Varying a nanobody against ribosomal protein uL18

The starting design is a 115-residue nanobody that sits against helices and a connecting loop of bacterial uL18, a protein of the large ribosomal subunit. Every structure and outcome here is a computed prediction, and no binding has been measured.

Target sequence: MKVLLRSKRSRAKTKGSASRPRLSVFRSNRFVYTQIIDDEKGVTLVSANEKELKLEGKAVEKAKELGLLIAKKAKAAKISAIVFDRGSYKYHGRVKQIAEGAREGGLKF

Starting design: QLQLVESGGGLVQAGGSMRLSCAASRNIGDDIVGWHRQAPGKQRELVAKIYGVSIYYADSVKGRFTISRDNTKNTVYLQMNSLKVEDTAVYYCAALDVLSQKDYWGQGTQVTVSS

Structure prediction before any mutation:
């Protein structure tokens, strides 16, 4: 019973707003993609993918650089604070590296 | 409107060391900065890259080359140790402005490794 309740709480939707939009991570087998979303307006404010970094390297290295990139784009769009949405992914590996890069790039969360 | 000037190239014996410098006309701390090389008859290849704290090396140079940045001088360095004849190439400094996606390239500096 407790396992089911934790699963339900873990899947609760994270919502962003105009003042603290949601940083969402999407992973595929080949690429990682990030967006910052205003859930109140239903719009993507900025987005970034690994191809924009013109990288060759390990996935973890690309993940931290992607975090730096989305933070740079966010600051250019005058976004300084976000809510981090790990989705159904655990906070480790590539997801954690994206969050660390975003913090190093100056996003607050 | 970013200018990049490479220096430090020349002739060196195999097994030797050399440091390349890339001086930028503005702060490049927020840019992706890399060293590429083009050997005779080959395509240009990425050798090393730095972006924030993230560093990348091509497999052919790992453990021998080190990229670094001096924020106070707007300069990126490539320290090359244990040089091999196959490291002979023109080495280019490049910077990518990640927001505009514009590349800026230096003129290159020749590195020749003799046996």
């Amino acid at each position: 019973m407790k396992v089911l309740l934790r699963s339900k709480r873990s899947r609760a939707k994270t919502k962003g707003s105009a003042s603290r939009p949601r940083l969402s991570v999407f992973r595929s087998n080949r690429f990682v993609y990030t967006q910052i979303i205003d859930d109140e307006k239903g719009v993507t404010l900025v987005s970034a993918n690994e191809k924009e970094l013109k990288l060759e390297g390990k996935a973890v290295e690309k993940a931290k650089e992607l975090g730096l990139l989305i933070a740079k784009k966010a600051k250019a769009a005058k976004i300084s604070a976000i809510v981090f949405d790990r989705g159904s992914y655990k906070y480790h590996g590539r997801v954690k590296q994206i969050a660390e890069g975003a913090r190093e790039g100056g996003l607050k969360f | 409107q970013l200018q990049l000037v490479e220096s430090g190239g020349g002739l060196v014996q195999a097994g030797g060391s050399m440091r390349l410098s890339c001086a930028a006309s503005r702060n490049i701390g927020d840019d992706i900065v890399g060293w590429h090389r083009q050997a005779p008859g080959k395509q240009r290849e990425l050798v090393a890259k730095i972006y924030g704290v993230s560093i990348y090396y091509a497999d052919s140079v790992k453990g021998r080359f080190t990229i670094s940045r001096d924020n106070t001088k707007n300069t990126v360095y490539l320290q090359m140790n244990s040089l091999k004849v196959e490291d002979t190439a023109v080495y280019y400094c490049a910077a990518l402005d990640v927001l505009s996606q514009k590349d800026y390239w230096g003129q290159g500096t020749q590195v020749t490794v003799s046996s």

Numbering is sequential along each chain, not by an antibody scheme, and residues are the binder's unless assigned to the target. In CDR1, D30 forms a salt bridge with target K72 and I32 rests on target L53. In CDR2, Y51 lies against target L53, E65 and L68, and S54 hydrogen-bonds to target E65. In CDR3, V98 and L99 together cover target L69, K72 and K73, while Q101 hydrogen-bonds to the backbone of target E52.

The first design combines I32→Y, K49→R and V53→S, and the modelled interface improves. Y32 contacts target L55 instead of L53. Where K49 only grazed the surface, R49 meets target L55, hydrogen-bonds to the target E56 backbone and pairs with target E65. S53 hydrogen-bonds to target K64 and E104, charged neighbors that plausibly suit a hydroxyl better than valine. The salt bridge to target K72 passes from D30 to D31. This becomes the working design, the base for further substitutions until another outperforms it.

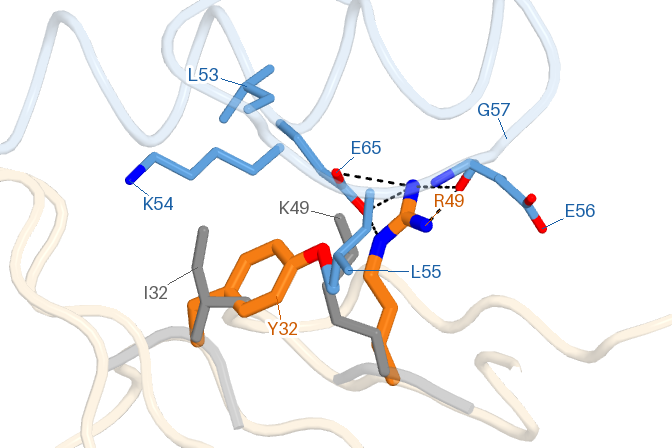
K49→R and I32→Y near target L53, L55, E56 and E65, with old side chains gray, new ones orange and target residues blue. Each close-up shows one of several predicted models, with close polar atoms joined by dashes; the text goes by what most predictions agree on, which may be fewer bonds.

With I55→Y and Q101→R, the modelled interface deteriorates sharply, leaving no reliable placement. I55 hardly reached target E61, whereas Q101 hydrogen-bonded to target E52 and K54. An arginine there may be repelled by the target's nearby lysines.

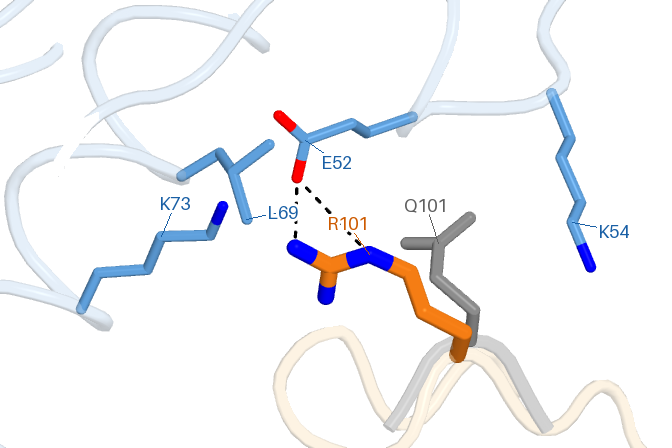
Q101→R near target E52, K54 and K73.

Y32→F, Y51→W and L99→I together are about neutral in silico. F32 keeps the contact with target L55, and I99 those with target K72 and K73. W51 gives up tyrosine's hydrogen bond to the target L69 backbone but spreads across target L53, E65, L68 and L69, which may compensate.

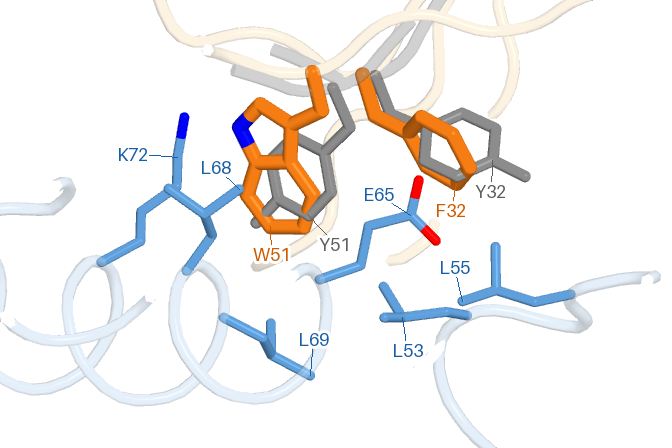
Y51→W and Y32→F near target L53, L55, L68 and L69.

The combination R49→S, Y51→V and L96→D is computed to be strongly unfavorable, and its position on the target is uncertain. Serine probably cannot replace arginine's salt bridge to target E65, nor valine the ring against target E65 and L68. The leucine that rested on target K54 is also gone.

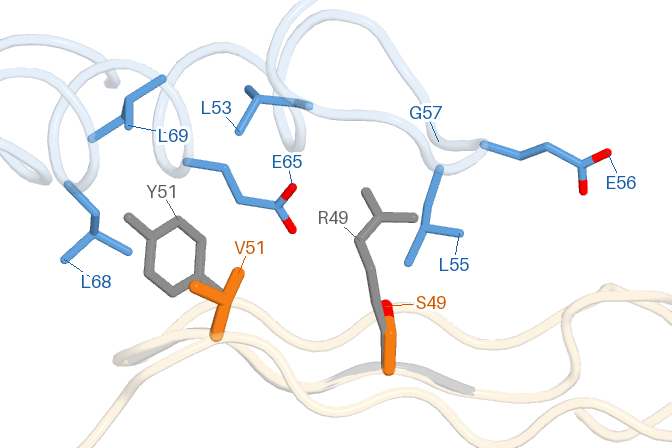
Y51→V and R49→S laid onto the working design's pose, near target L55, E65 and L68.

A design carrying R49→K, G52→F and Q101→G underperforms in silico. K49 still pairs with target E65 but lets go of target L55 and E56, and G101 loses glutamine's hydrogen bonds. F52 adds contact with target L68, E104 and G105, apparently without making up the difference.

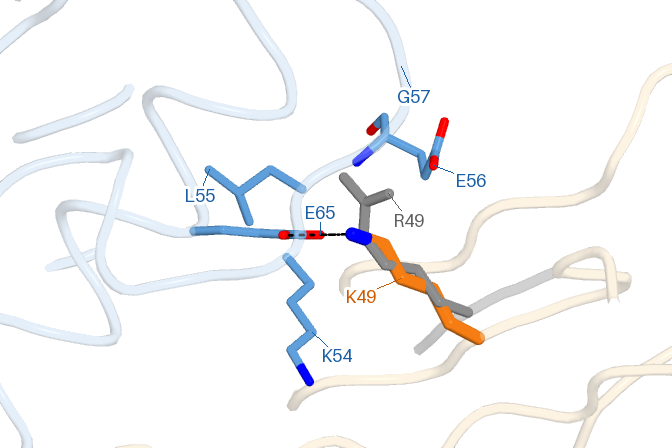
R49→K near target L55, E56 and E65.

Next come G52→K, S54→R and Y56→H, which underperform severely in silico. No dependable arrangement emerges. Long, positive side chains replace a glycine near target L68 and a serine bonded to target E65, possibly crowding the helix beside target K64. Y56 had rested on target E56 and G57.

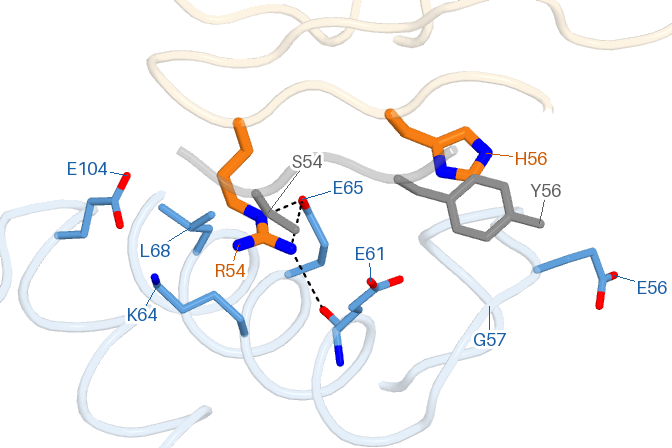
S54→R and Y56→H near target E56, K64 and E65.

Under Y32→D, Y51→I and L96→Q, the modelled interface deteriorates greatly and the nanobody cannot be placed with confidence. The rings against target L55, E65 and L68 disappear, as does the leucine against target K54. Losing so much nonpolar surface is a plausible cause.

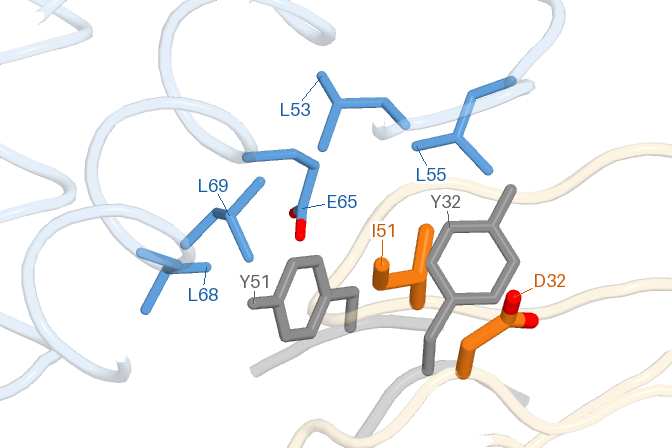
Y51→I and Y32→D near target L55, E65 and L68.

Pairing Y56→H with L99→I leaves the prediction essentially unchanged. I99 covers target K72 and K73 as leucine did. H56 loses contact with target E56 and G57, suggesting that this contact is dispensable and that the earlier loss with Y56→H owed more to G52→K or S54→R.

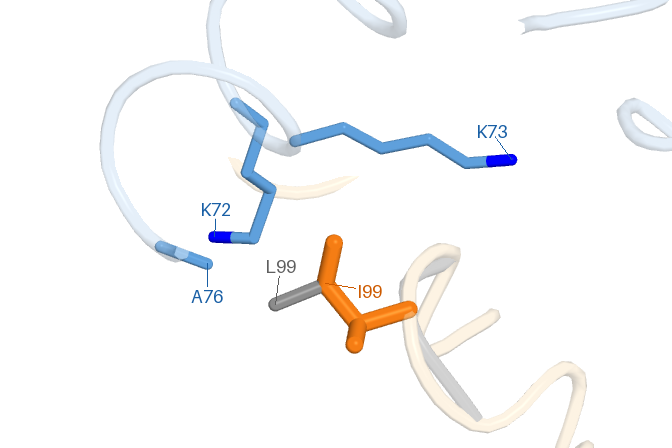
L99→I near target K72, K73 and A76.

Y51→A, S54→T and L96→Q are computed to be highly unfavorable, with no trustworthy geometry to inspect. Threonine retains a hydroxyl that could bond to target E65, so the likelier causes are removing the ring from target E65 and L68 or the leucine from target K54.

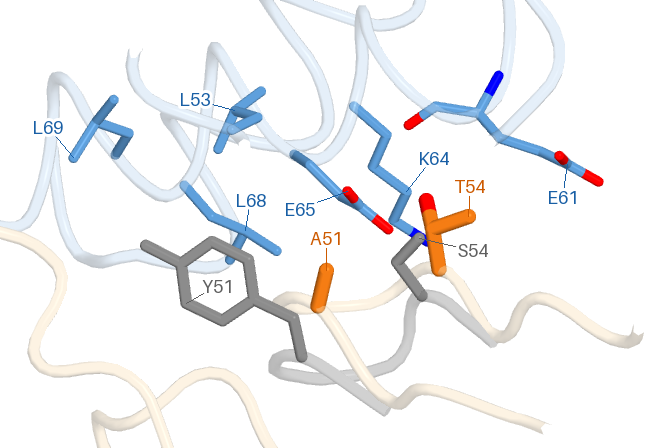
Y51→A and S54→T laid onto the working design's pose, near target E65, L68 and L69.

When Y32→S, R49→H and G52→F are introduced, the modelled interface deteriorates. S32 scarcely reaches target L55. H49 touches that leucine but, being shorter and mostly uncharged, appears unable to keep arginine's bonds to target E56 and E65. F52 settles against target L68 without rescuing the design.

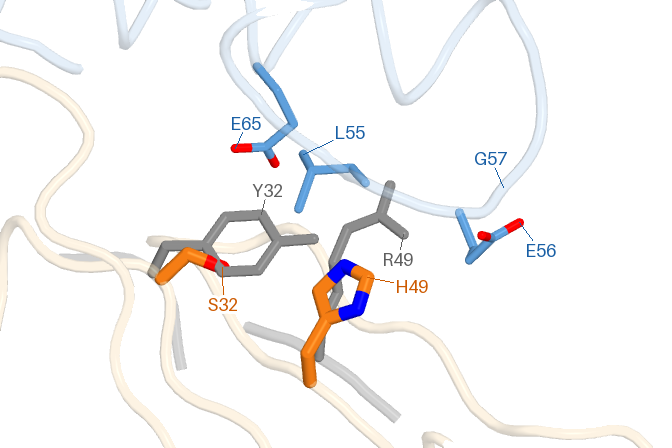
R49→H and Y32→S near target L55, E56 and E65.

The design with Y32→W and L99→Y underperforms in silico. Despite its size, W32 only brushes target L53, L55 and E65. Y99 gains a hydrogen bond to the target K72 backbone but leaves target K73. The bulkier side chains seem to fit less closely.

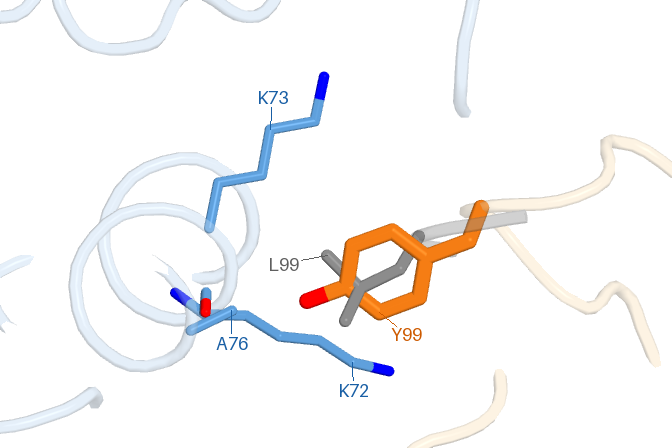
L99→Y near target K72, K73 and A76.

Combining Y51→G, Y56→F and L99→R is computed to be very unfavorable, and no credible complex results. Position 56 has already tolerated a change, so suspicion falls on the missing ring at 51 and on a positive charge where leucine lay against target K72 and K73.

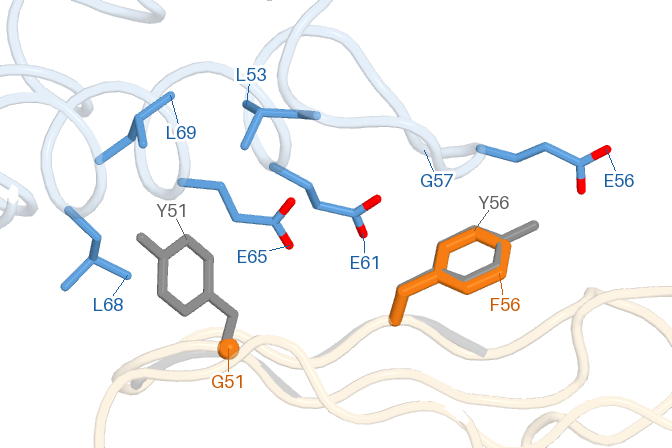
Y56→F and Y51→G laid onto the working design's pose, near target E56, E65 and L68.

A design with Y32→I, R49→K and Y51→F outperforms the working design in silico and replaces it. I32 returns to target L53, and K49 keeps only the salt bridge to target E65. F51 lacks tyrosine's hydrogen bond but contacts target L53, E65, L68 and L69, while D30 takes back the bridge to target K72 from D31. Better coverage of the target's leucines may explain the gain, though no substitution is isolated.

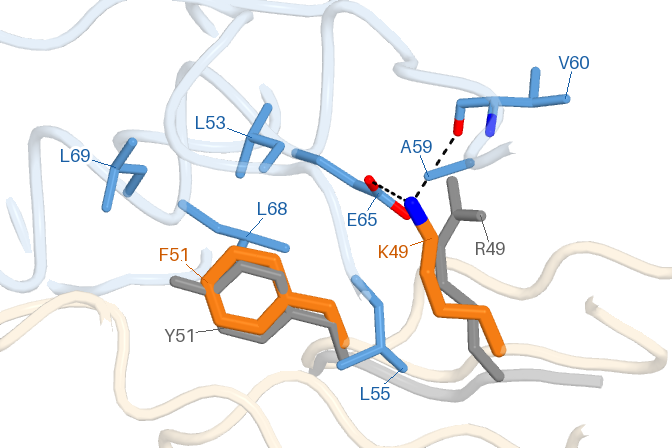
Y51→F and R49→K near target L53, E65, L68 and L69.

From this base, I32→Y, F51→K and A94→F make the modelled interface deteriorate severely, to the point that its geometry is unreliable. Y32 was accommodated earlier. More likely, lysine is a poor match for the target leucines that F51 covered, or F94 disturbs the nanobody itself, since A94 had no lasting target contact.

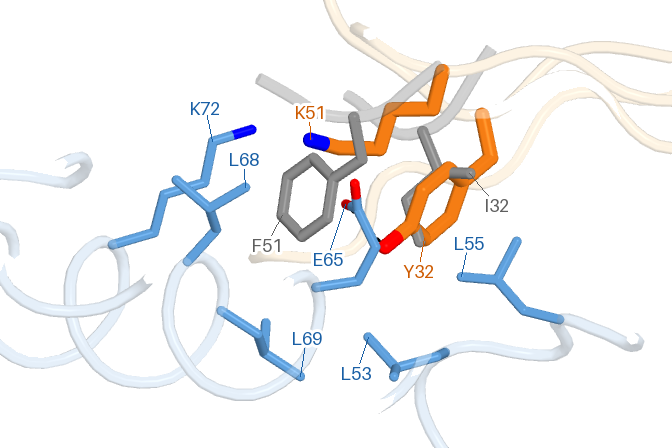
F51→K and I32→Y near target L53, L68 and L69.

The set D30→G, S53→M and L96→I is computed to be unfavorable. G30 loses the salt bridge to target K72. M53 keeps its backbone hydrogen bond to target E104 but lacks serine's side-chain bonds to target K64 and E104. These polar losses may outweigh the contact I96 adds with target L55.

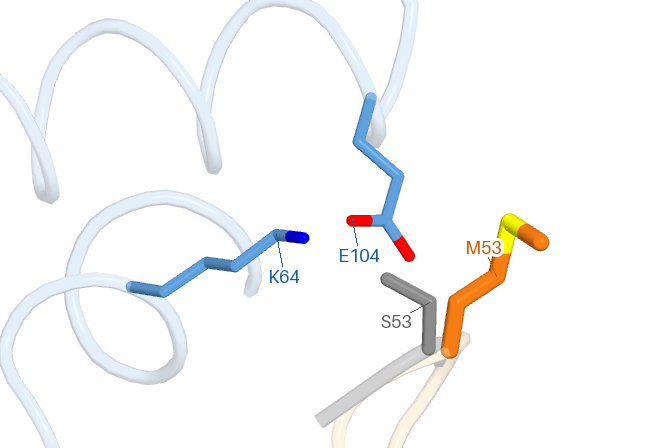
S53→M near target K64 and E104.

With D30→M, L99→Y and Q101→K, the design underperforms by a wide margin in silico and has no well-defined placement. It removes the acidic partner of target K72, enlarges the residue against target K73 and replaces the glutamine bonded to target E52. A more positive binder plausibly suits this lysine-rich surface poorly.

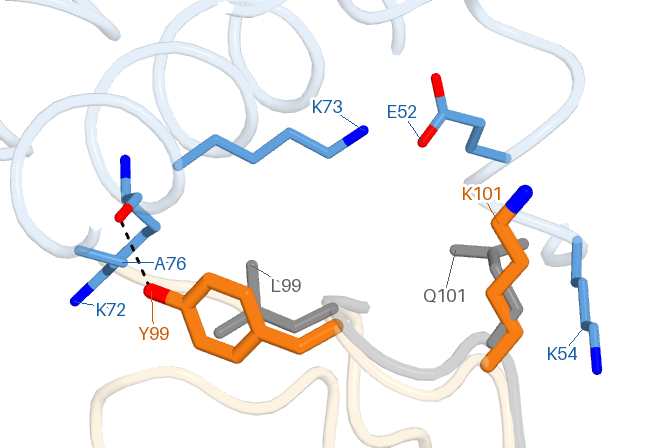
L99→Y and Q101→K near target E52, K54, K72 and K73.

K49→F together with V98→L is computed to be strongly unfavorable, leaving the nanobody's orientation unresolved. Phenylalanine cannot reproduce the salt bridge to target E65, and leucine may be too large where valine met target L69. Either could be responsible.

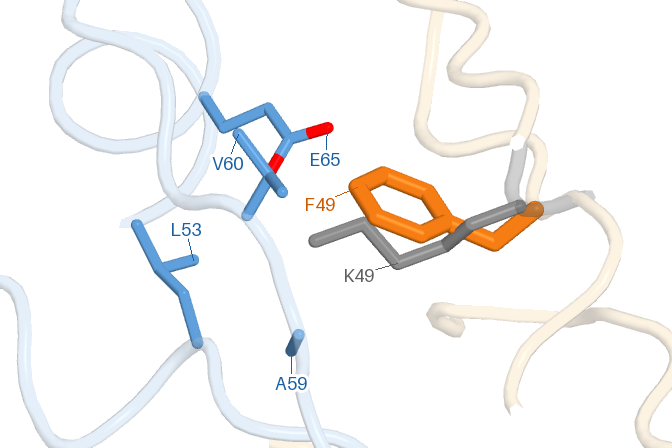
K49→F laid onto the working design's pose, near target L53, V60 and E65.

After I32→T, S53→T and Q101→N, the modelled interface deteriorates steeply. T53 preserves the hydrogen bonds to target K64 and E104, so the trouble probably lies elsewhere. T32 leaves target L53, the shorter N101 no longer reaches target E52, and D30 trades its salt bridge with target K72 for a backbone hydrogen bond.

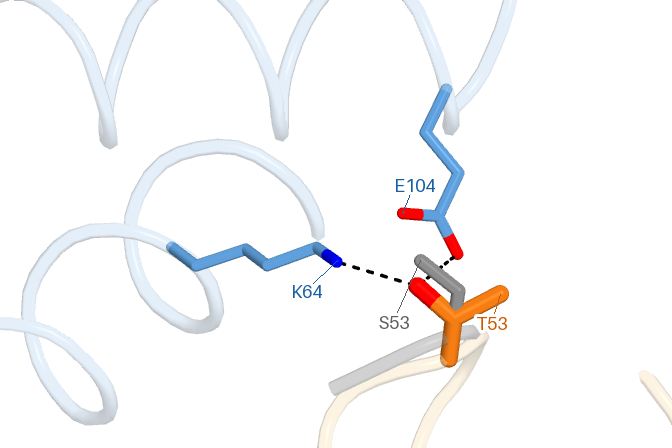
S53→T near target K64 and E104.

The pair I32→V and F51→Y is computed to be favorable and is carried forward. V32 stays on target L53, while Y51 gains contact with target L55 and hydrogen-bonds to the target L69 backbone. The pose shifts: K49 leaves target E65 to pair with target E56, rest on target L55 and bond to the target K54 backbone, and S53 loses its bonds to target E104. The gain may reflect this whole rearrangement.

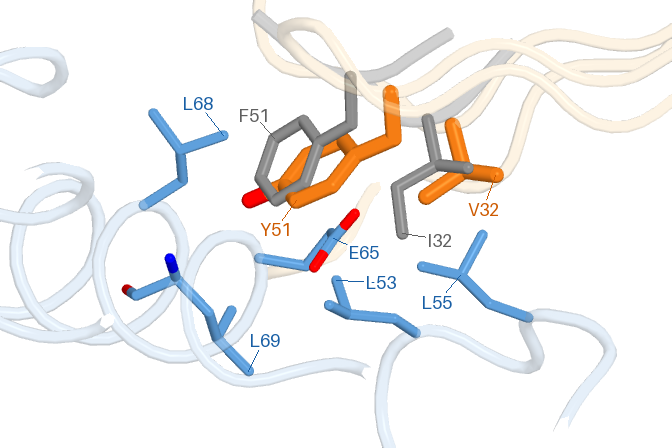
F51→Y and I32→V near target L53, L55, E65, L68 and L69.

This last working design is the best of the series. It differs from the start only by I32→V and V53→S, yet far outperforms it in silico, with an interface predicted at moderate confidence.

Final design: QLQLVESGGGLVQAGGSMRLSCAASRNIGDDVVGWHRQAPGKQRELVAKIYGSSIYYADSVKGRFTISRDNTKNTVYLQMNSLKVEDTAVYYCAALDVLSQKDYWGQGTQVTVSS

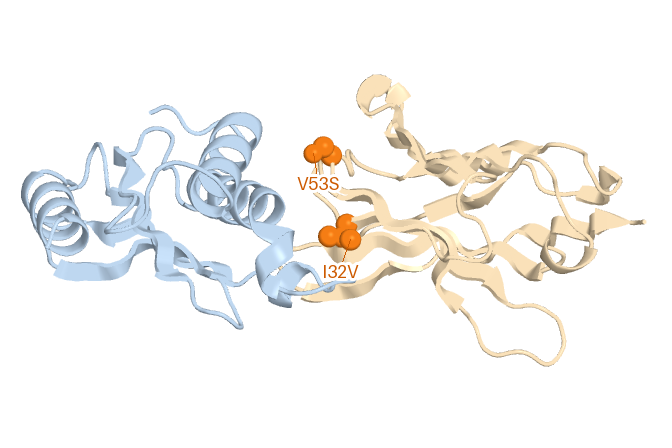
The final complex, with the target pale blue, the binder pale orange and side chains that differ from the start as orange spheres.

Against this target, the predictions favor a nonpolar center with a polar rim. The center takes an aromatic ring at 51 over target L53 and L68, supported by valine or isoleucine at 32 and aliphatic side chains at 96, 98 and 99. At the rim, they favor an acid at 30 for target K72, a positive side chain at 49 for target E56 or E65, small hydroxyl residues at 53 and 54 for target K64 and E65, and glutamine at 101 for the target E52 backbone. They disfavor nonaromatic residues at 51, small polar residues or tryptophan at 32, bulk at 52, polar residues at 96, and positive charge at 99 or 101. Because substitutions always came in groups, each preference is an inference across designs.